# Fitting a helical minibinder to a bacterial DUF3168 protein

A tryptophan followed by two prolines marks this site on the target, a bacterial DUF3168 domain-containing protein. It sits in a loop beside strands bearing both aromatic and charged side chains. The binder is an 88-residue miniprotein. All structures and binding effects described here are computed predictions, with no experimental measurement behind them.

Target sequence: MDRELIKEAADEAGLPVCYAAWPPGGEPPMPYVAYRFSYSRSGAEGGIAYAPVETWQVELYSETKDQASERLLEAALCSRGWAVEKREYQHFDPYPYIQTIYIVTTVG

Starting binder: GLYMELEEVEKLSPEEREEKLKEARKIAEEVIEKYKNAKKVNLRRYVDIGKDALRNIDGLEKLGDKEAAEYLQVILEDASFLEEVLKN

The two are predicted to dock like this:
């Protein structure tokens, strides 16, 4: 699976993008995007094989709800034919921000 | 760093794989401890990445050889990032 394809989709929101997290001192102001590879659910115990499934987490961080960026990211991810699940978490510590997570399942 | 190309990972012996996993676990644990009380969002992200790495290391031991190589590469990449975080 090609990390570059996920990065290209993440870039379409026009926000700063990093893999995993920003290096020390490099965190830009929100909003921004971080993406990372997540393990396949088919790697579970038991030995009964499903086809391996690789997932990515594409995470939008914003101080307030950023529907414009969400629309751009969702369009980019879905237009590539990937299965996309959206989760949203409101955080308050150290300050209010929203973490919007797109769980992307790609077909190998 | 710990990062390796997949072809290099596929060539690791079981003993070499265990050595790499021990190193990755140590790095993840050091990051978690260093930043456990961090308040800044990105520093808390480092802790989350470290915790995910530990979970993924535990999960790796249950996988078949081919899947293990791809997941080991990801674990090593995450650990390599965290190692650079510790240096700065």

In the starting model, binder helix 3 runs from the target's Trp22 loop across the strands to target Tyr39. Helix 4 lies alongside, reaching from target Phe37 and Tyr39 back to Pro24. Every swap is in the binder, and each mutant is compared with the baseline, the best design up to that point.

## 1. p.Val41Met

With p.Val41Met in helix 3, predicted affinity decreases. The valine nestles among target Met30, Tyr61, Pro94 and Tyr97, whereas the mutant cannot be placed reliably. A longer side chain may overfill a space suited to a compact, branched one, so Val41 stays.

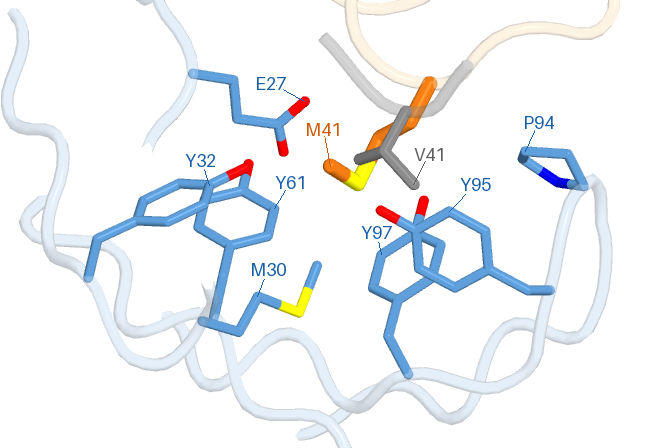
The p.Val41Met swap, with the old side chain in gray, the new one in orange and target residues, including Met30, Tyr61, Pro94 and Tyr97, in blue. These views use one predicted model apiece and draw its polar contacts as dashes; the text follows the consensus of the predictions, so the two can differ.

## 2. p.Tyr71Pro

The helix 4 swap p.Tyr71Pro leaves predicted affinity about the same. Tyrosine lies against target Phe37 and Tyr39 and hydrogen-bonds to the Ser40 backbone; proline keeps only the Tyr39 contact. The lost interactions seem dispensable, although the tolerance is surprising for a residue that usually disrupts helices. The baseline is unchanged.

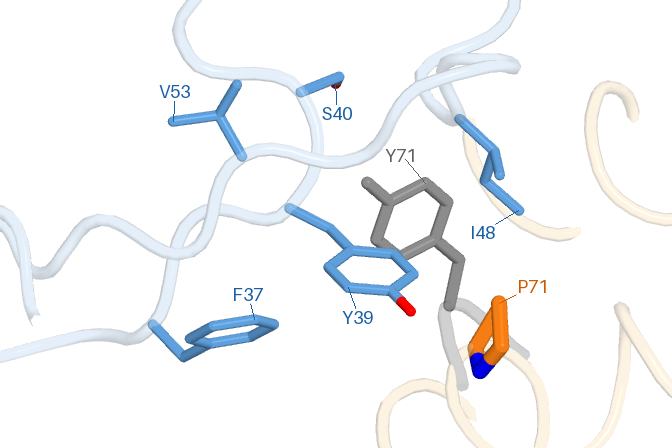
The p.Tyr71Pro swap beside target Phe37, Tyr39 and Ser40.

## 3. p.Ile75Met

Predicted affinity holds steady with p.Ile75Met, a turn further along helix 4. Isoleucine has no persistent partner here, while methionine reaches target Tyr39. The added contact brings no evident benefit, and the swap is not kept.

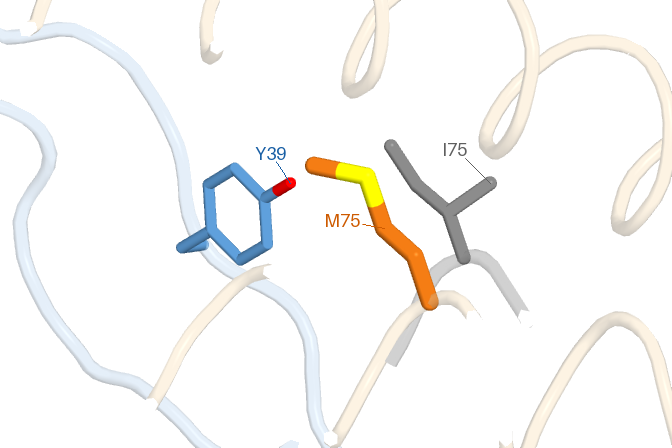
The p.Ile75Met swap with target Tyr39.

## 4. p.Asn42Lys and p.Arg44Lys

Combining p.Asn42Lys and p.Arg44Lys in helix 3 makes predicted affinity much lower. Binder Asn42 hydrogen-bonds to the target's Trp22 backbone and rests against Trp22 and Glu27. Binder Arg44 engages target Asp93 through a salt bridge and a backbone hydrogen bond. The mutant has no dependable binding geometry and is dropped. Lysine probably cannot reproduce these hydrogen bonds, but neither swap can be blamed individually.

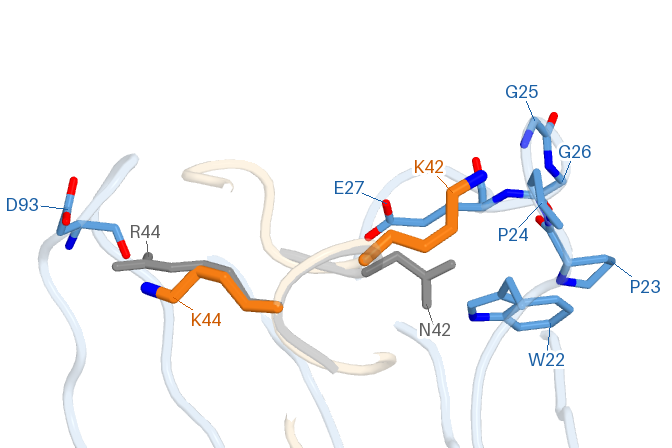
The p.Asn42Lys and p.Arg44Lys mutant laid onto the earlier pose, with target Trp22, Glu27 and Asp93.

## 5. p.Lys39Gly

The modelled interface is essentially unchanged by p.Lys39Gly, in the loop before helix 3. Lysine and glycine both merely graze target Pro94, suggesting that the side chain contributes little in this baseline. Lys39 remains.

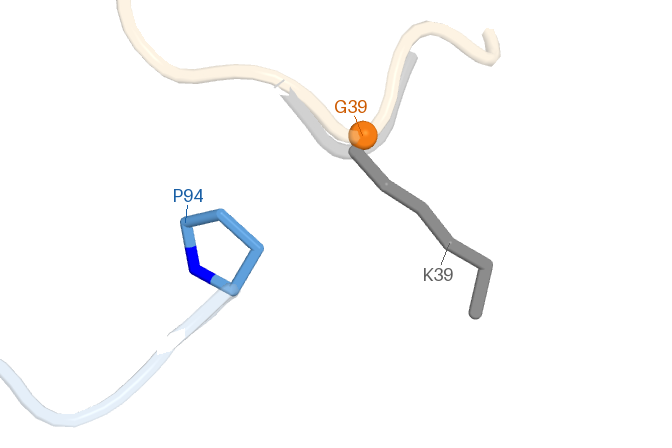
The p.Lys39Gly swap near target Pro94.

## 6. p.Arg45Tyr

Predicted affinity decreases sharply with p.Arg45Tyr in helix 3. Although close to the positive charge of target Arg36, the arginine forms a salt bridge with target Glu59, hydrogen-bonds to the Ala20 backbone, and both leans on and hydrogen-bonds to Tyr61. No reliable pose emerges with tyrosine, probably because a rigid, neutral ring cannot replace the charge and spread of donors in a guanidinium group. Arg45 is retained.

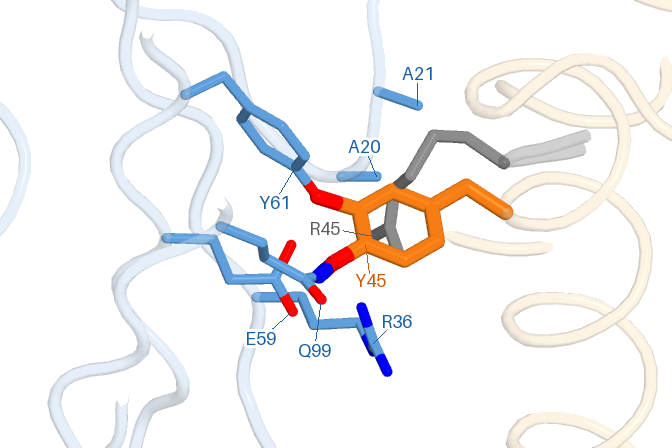
The p.Arg45Tyr swap among target Ala20, Arg36, Glu59 and Tyr61.

## 7. p.Glu67Ser and p.Tyr71Phe

Together, p.Glu67Ser and p.Tyr71Phe in helix 4 make no appreciable difference to predicted affinity. Serine gives up a glancing contact with target Pro52. Phenylalanine preserves the packing against target Phe37 and Tyr39 but loses the hydrogen bond to the Ser40 backbone, which again looks expendable. Neither swap is carried forward.

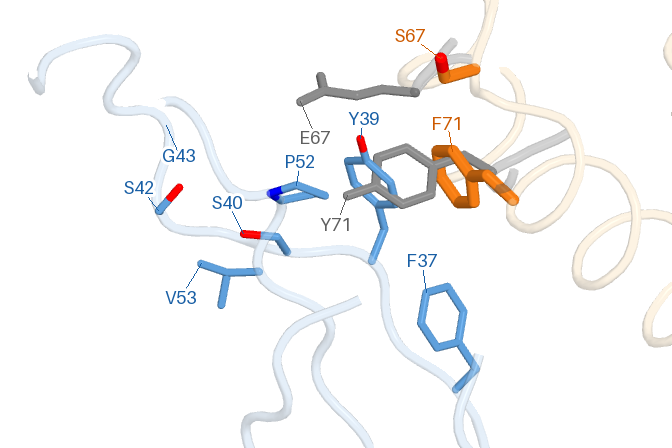
The p.Glu67Ser and p.Tyr71Phe swaps with target Phe37, Tyr39, Ser40 and Pro52.

## 8. p.Ile49Met

With p.Ile49Met in helix 3, predicted affinity increases. Both side chains sit against target Ala20, so the contacts alone do not explain the gain. Unbranched, flexible methionine may settle more comfortably over that small residue. This mutant becomes the baseline.

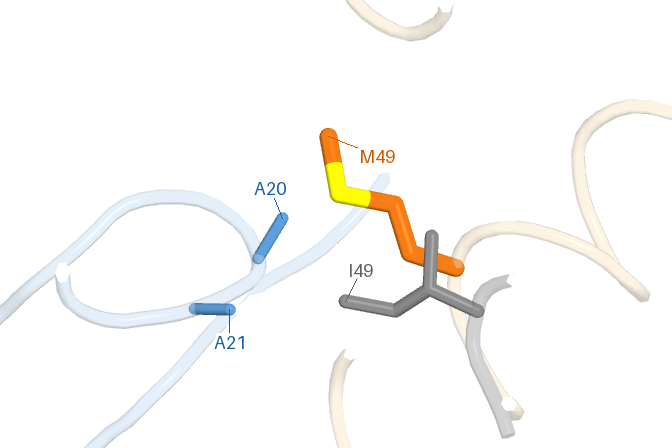
The p.Ile49Met swap beside target Ala20 and Ala21.

## 9. p.Asn42Glu

The modelled interface deteriorates with p.Asn42Glu in helix 3. Glutamate trades asparagine's hold on target Trp22 for contact with Pro24 and a hydrogen bond to the Gly25 backbone, bringing its negative charge near target Glu27. Elsewhere, binder Tyr46 gains contact with target Pro24, and binder Phe81 with target Trp22. Repulsion and the lost Trp22 hydrogen bond plausibly outweigh these additions, and Asn42 stays.

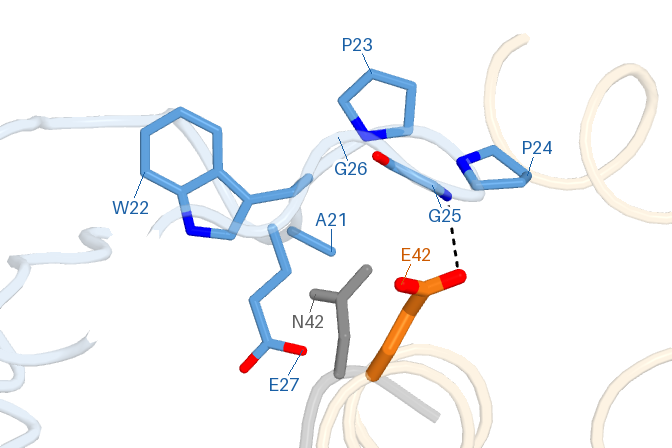
The p.Asn42Glu swap against target Trp22, Pro24, Gly25 and Glu27.

## 10. p.Gly59Ile

Predicted affinity is about level after p.Gly59Ile in helix 3. Glycine only skims target Tyr39, and isoleucine finds no lasting partner, but the binder shifts. Its Val41 picks up target Tyr95 and its Arg44 pairs with target Asp93, while its Asn56, Tyr71 and Val74 lose interactions with target Tyr39, Phe37 and Met1, respectively. The gains and losses may cancel; the baseline stands.

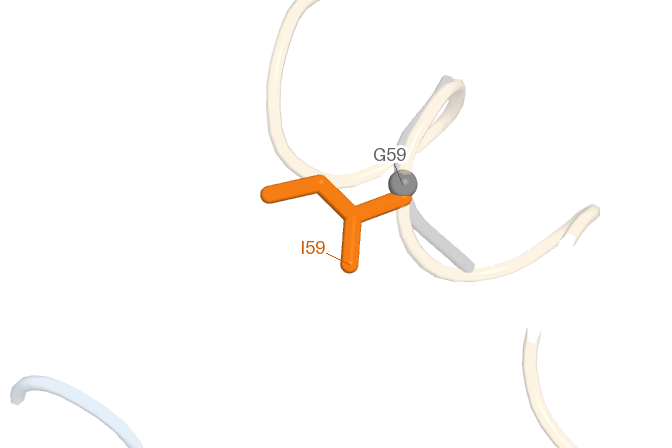
The p.Gly59Ile swap, with the old binder laid onto the new pose and no target residue close enough to draw.

## 11. p.Asn56Thr

The modelled interface improves with p.Asn56Thr in helix 3. Asparagine in this baseline touches target Phe37 and Tyr39 and hydrogen-bonds to the Tyr39 backbone, whereas threonine simply rests against Tyr39. Those reduced contacts do not account for the result, though a compact, partly nonpolar side chain may suit the aromatic surface. Thr56 joins Met49 in the baseline.

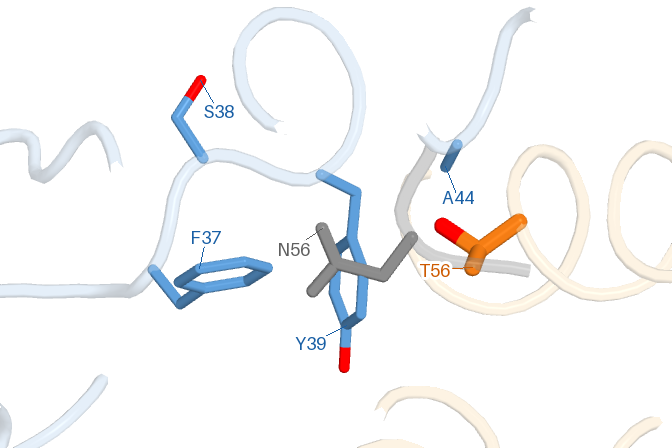
The p.Asn56Thr swap near target Phe37 and Tyr39.

## 12. p.Arg44Ala and p.Phe81Tyr

Pairing p.Arg44Ala in helix 3 with p.Phe81Tyr in helix 4 gives far lower predicted affinity. Position 44 has no consistent target contact in either this baseline or the mutant. At position 81, packing against target Ala21 and Pro23 gives way to a hydrogen bond with the Ala21 backbone, and binder Val85 loses target Pro24. The added hydroxyl may disturb a nonpolar fit, but its effect is not isolated. Both swaps are discarded.

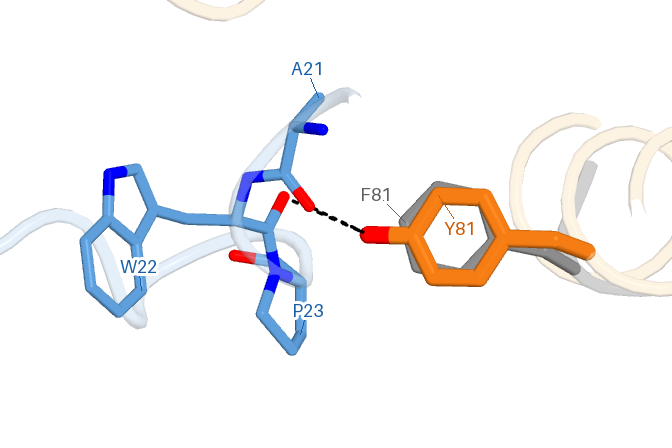
The p.Phe81Tyr swap with target Ala21, Trp22 and Pro23.

## 13. p.Val85Leu

Near the end of helix 4, p.Val85Leu decreases predicted affinity steeply. Both residues meet target Pro24, and the contact changes lie far away: binder Leu63 gains target Tyr39 as binder Thr56 loses it, and binder Glu67 reaches target Pro52. Leucine's extra length might lever the helix out of position, though the cause is unclear. Val85 remains.

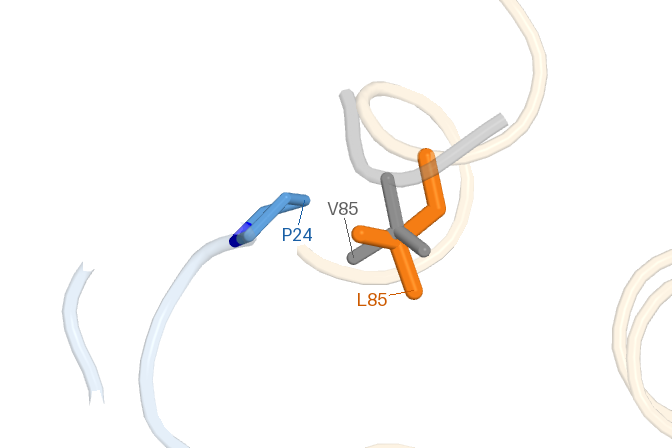
The p.Val85Leu swap beside target Pro24.

## 14. p.Phe81Ala

The modelled interface deteriorates markedly with p.Phe81Ala in helix 4. Alanine no longer reaches target Ala21 and Pro23, the binder moves, and its Val85 leaves target Pro24. New contacts, from binder Asn42 to target Ala21 and binder Asp78 to target Tyr19, do not compensate. The phenyl ring appears to seat this end of the helix against the loop, and it is kept.

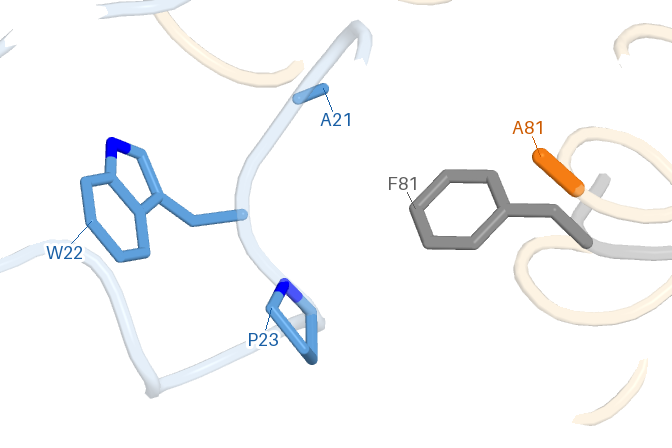
The p.Phe81Ala swap facing target Ala21, Trp22 and Pro23.

## 15. p.Arg45Tyr

On the baseline carrying Met49 and Thr56, p.Arg45Tyr again makes predicted affinity much lower. Arginine still links target Ala20, Glu59 and Tyr61, and here also touches Ala34; the tyrosine mutant cannot be positioned with confidence. The swaps further along helix 3 apparently do not relieve the need for this polar network, so arginine stays.

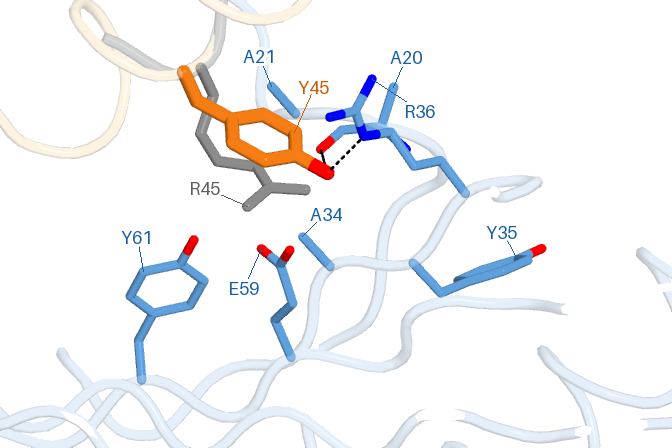
The p.Arg45Tyr swap with target Ala20, Ala34, Arg36, Glu59 and Tyr61.

## 16. p.Leu63Arg and p.Val74Trp

Predicted affinity is higher with p.Leu63Arg, in the loop between helices 3 and 4, plus p.Val74Trp in helix 4. Neither residue at position 63 steadily contacts the target. Tryptophan keeps valine's contacts with target Met1 and Tyr39 and extends to Phe37 and Trp56. A broad indole covering this aromatic patch is the likelier explanation, although neither swap is tested alone. Both enter the baseline.

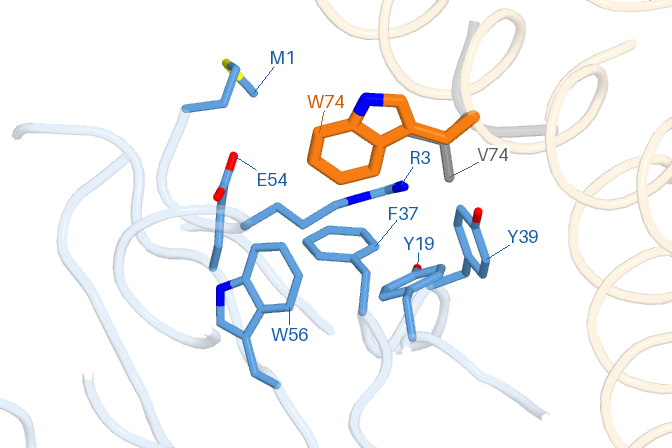
The p.Val74Trp swap among target Met1, Phe37, Tyr39 and Trp56.

## 17. p.Asn42Leu and p.Phe81Ser

With p.Asn42Leu in helix 3 and p.Phe81Ser in helix 4, predicted affinity decreases greatly. Leucine lacks the amide that hydrogen-bonds to the target's Trp22 backbone, and serine lacks the ring that covers target Ala21, Trp22 and Pro23. The mutant's placement is uncertain. Either swap could loosen the grip on this loop, and neither is adopted.

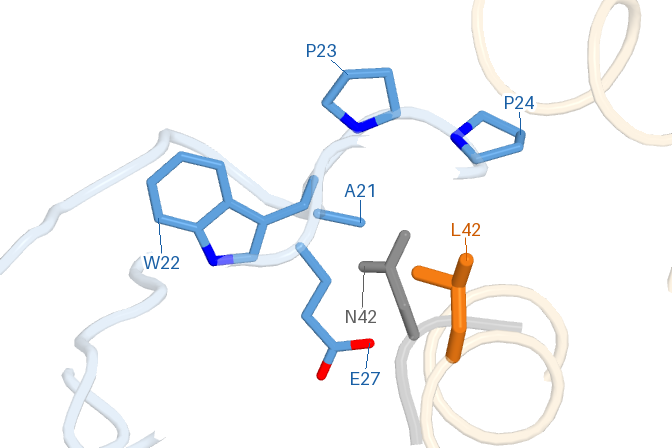
The p.Asn42Leu swap near target Trp22, Pro23, Pro24 and Glu27.

## 18. p.Arg45Tyr and p.Ile75Val

The combination of p.Arg45Tyr in helix 3 and p.Ile75Val in helix 4 makes the modelled interface deteriorate severely. In the baseline, binder Arg45 engages target Ala20, Ala34, Glu59 and Tyr61, and binder Ile75 now touches target Tyr39. The mutant yields no trustworthy pose and is set aside. Given its effect alone, tyrosine probably suffices to explain the loss; the valine's contribution is unknown.

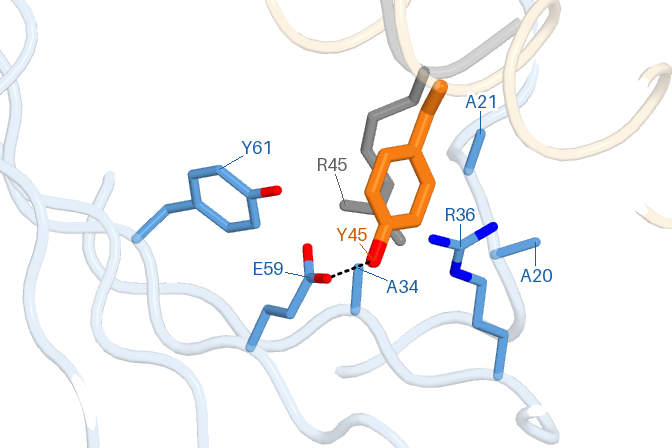
The p.Arg45Tyr swap beside target Ala20, Ala34, Glu59 and Tyr61.

## The final design

The best design is mutant 16, carrying p.Ile49Met, p.Asn56Thr, p.Leu63Arg and p.Val74Trp. Its predicted affinity is far higher than that of the starting binder, and its interface is modelled with confidence.

Final binder: GLYMELEEVEKLSPEEREEKLKEARKIAEEVIEKYKNAKKVNLRRYVDMGKDALRTIDGLEKRGDKEAAEYLQWILEDASFLEEVLKN

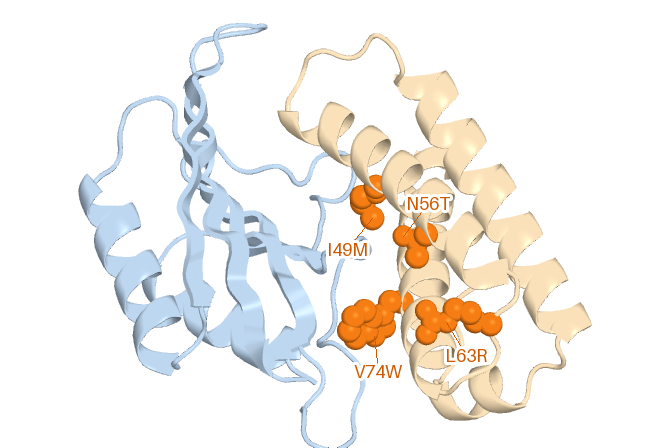
The whole final complex, with the target in pale blue, the binder in pale orange and side chains that differ from the start as orange spheres.

## What this target wants from a binder

On helix 3, the predictions favor specific polar anchors beside a compact hydrophobic residue. Binder Arg45 ties together target Glu59, Tyr61 and the Ala20 backbone, binder Asn42 offers a neutral amide to the target's Trp22 backbone, and binder Val41 fits among target Met30, Tyr61 and Tyr97. Predicted affinity is lower with tyrosine at 45, glutamate at 42 or methionine at 41.

Around the target's tryptophan loop, the models prefer nonpolar side chains of particular sizes: binder Met49 over target Ala20, binder Phe81 against target Ala21 to Pro23, and binder Val85 on target Pro24. They argue against removing the ring at 81 or lengthening 85 to leucine and, less conclusively, against a hydroxyl at 81.

At the target's aromatic patch of Phe37, Tyr39 and Trp56, the predictions favor a small threonine at binder position 56 and a large tryptophan at 74, the latter seen only together with Arg63. Binder positions 39, 59, 67 and 71 tolerate the swaps tried, as 75 tolerates methionine, but none of these increases predicted affinity.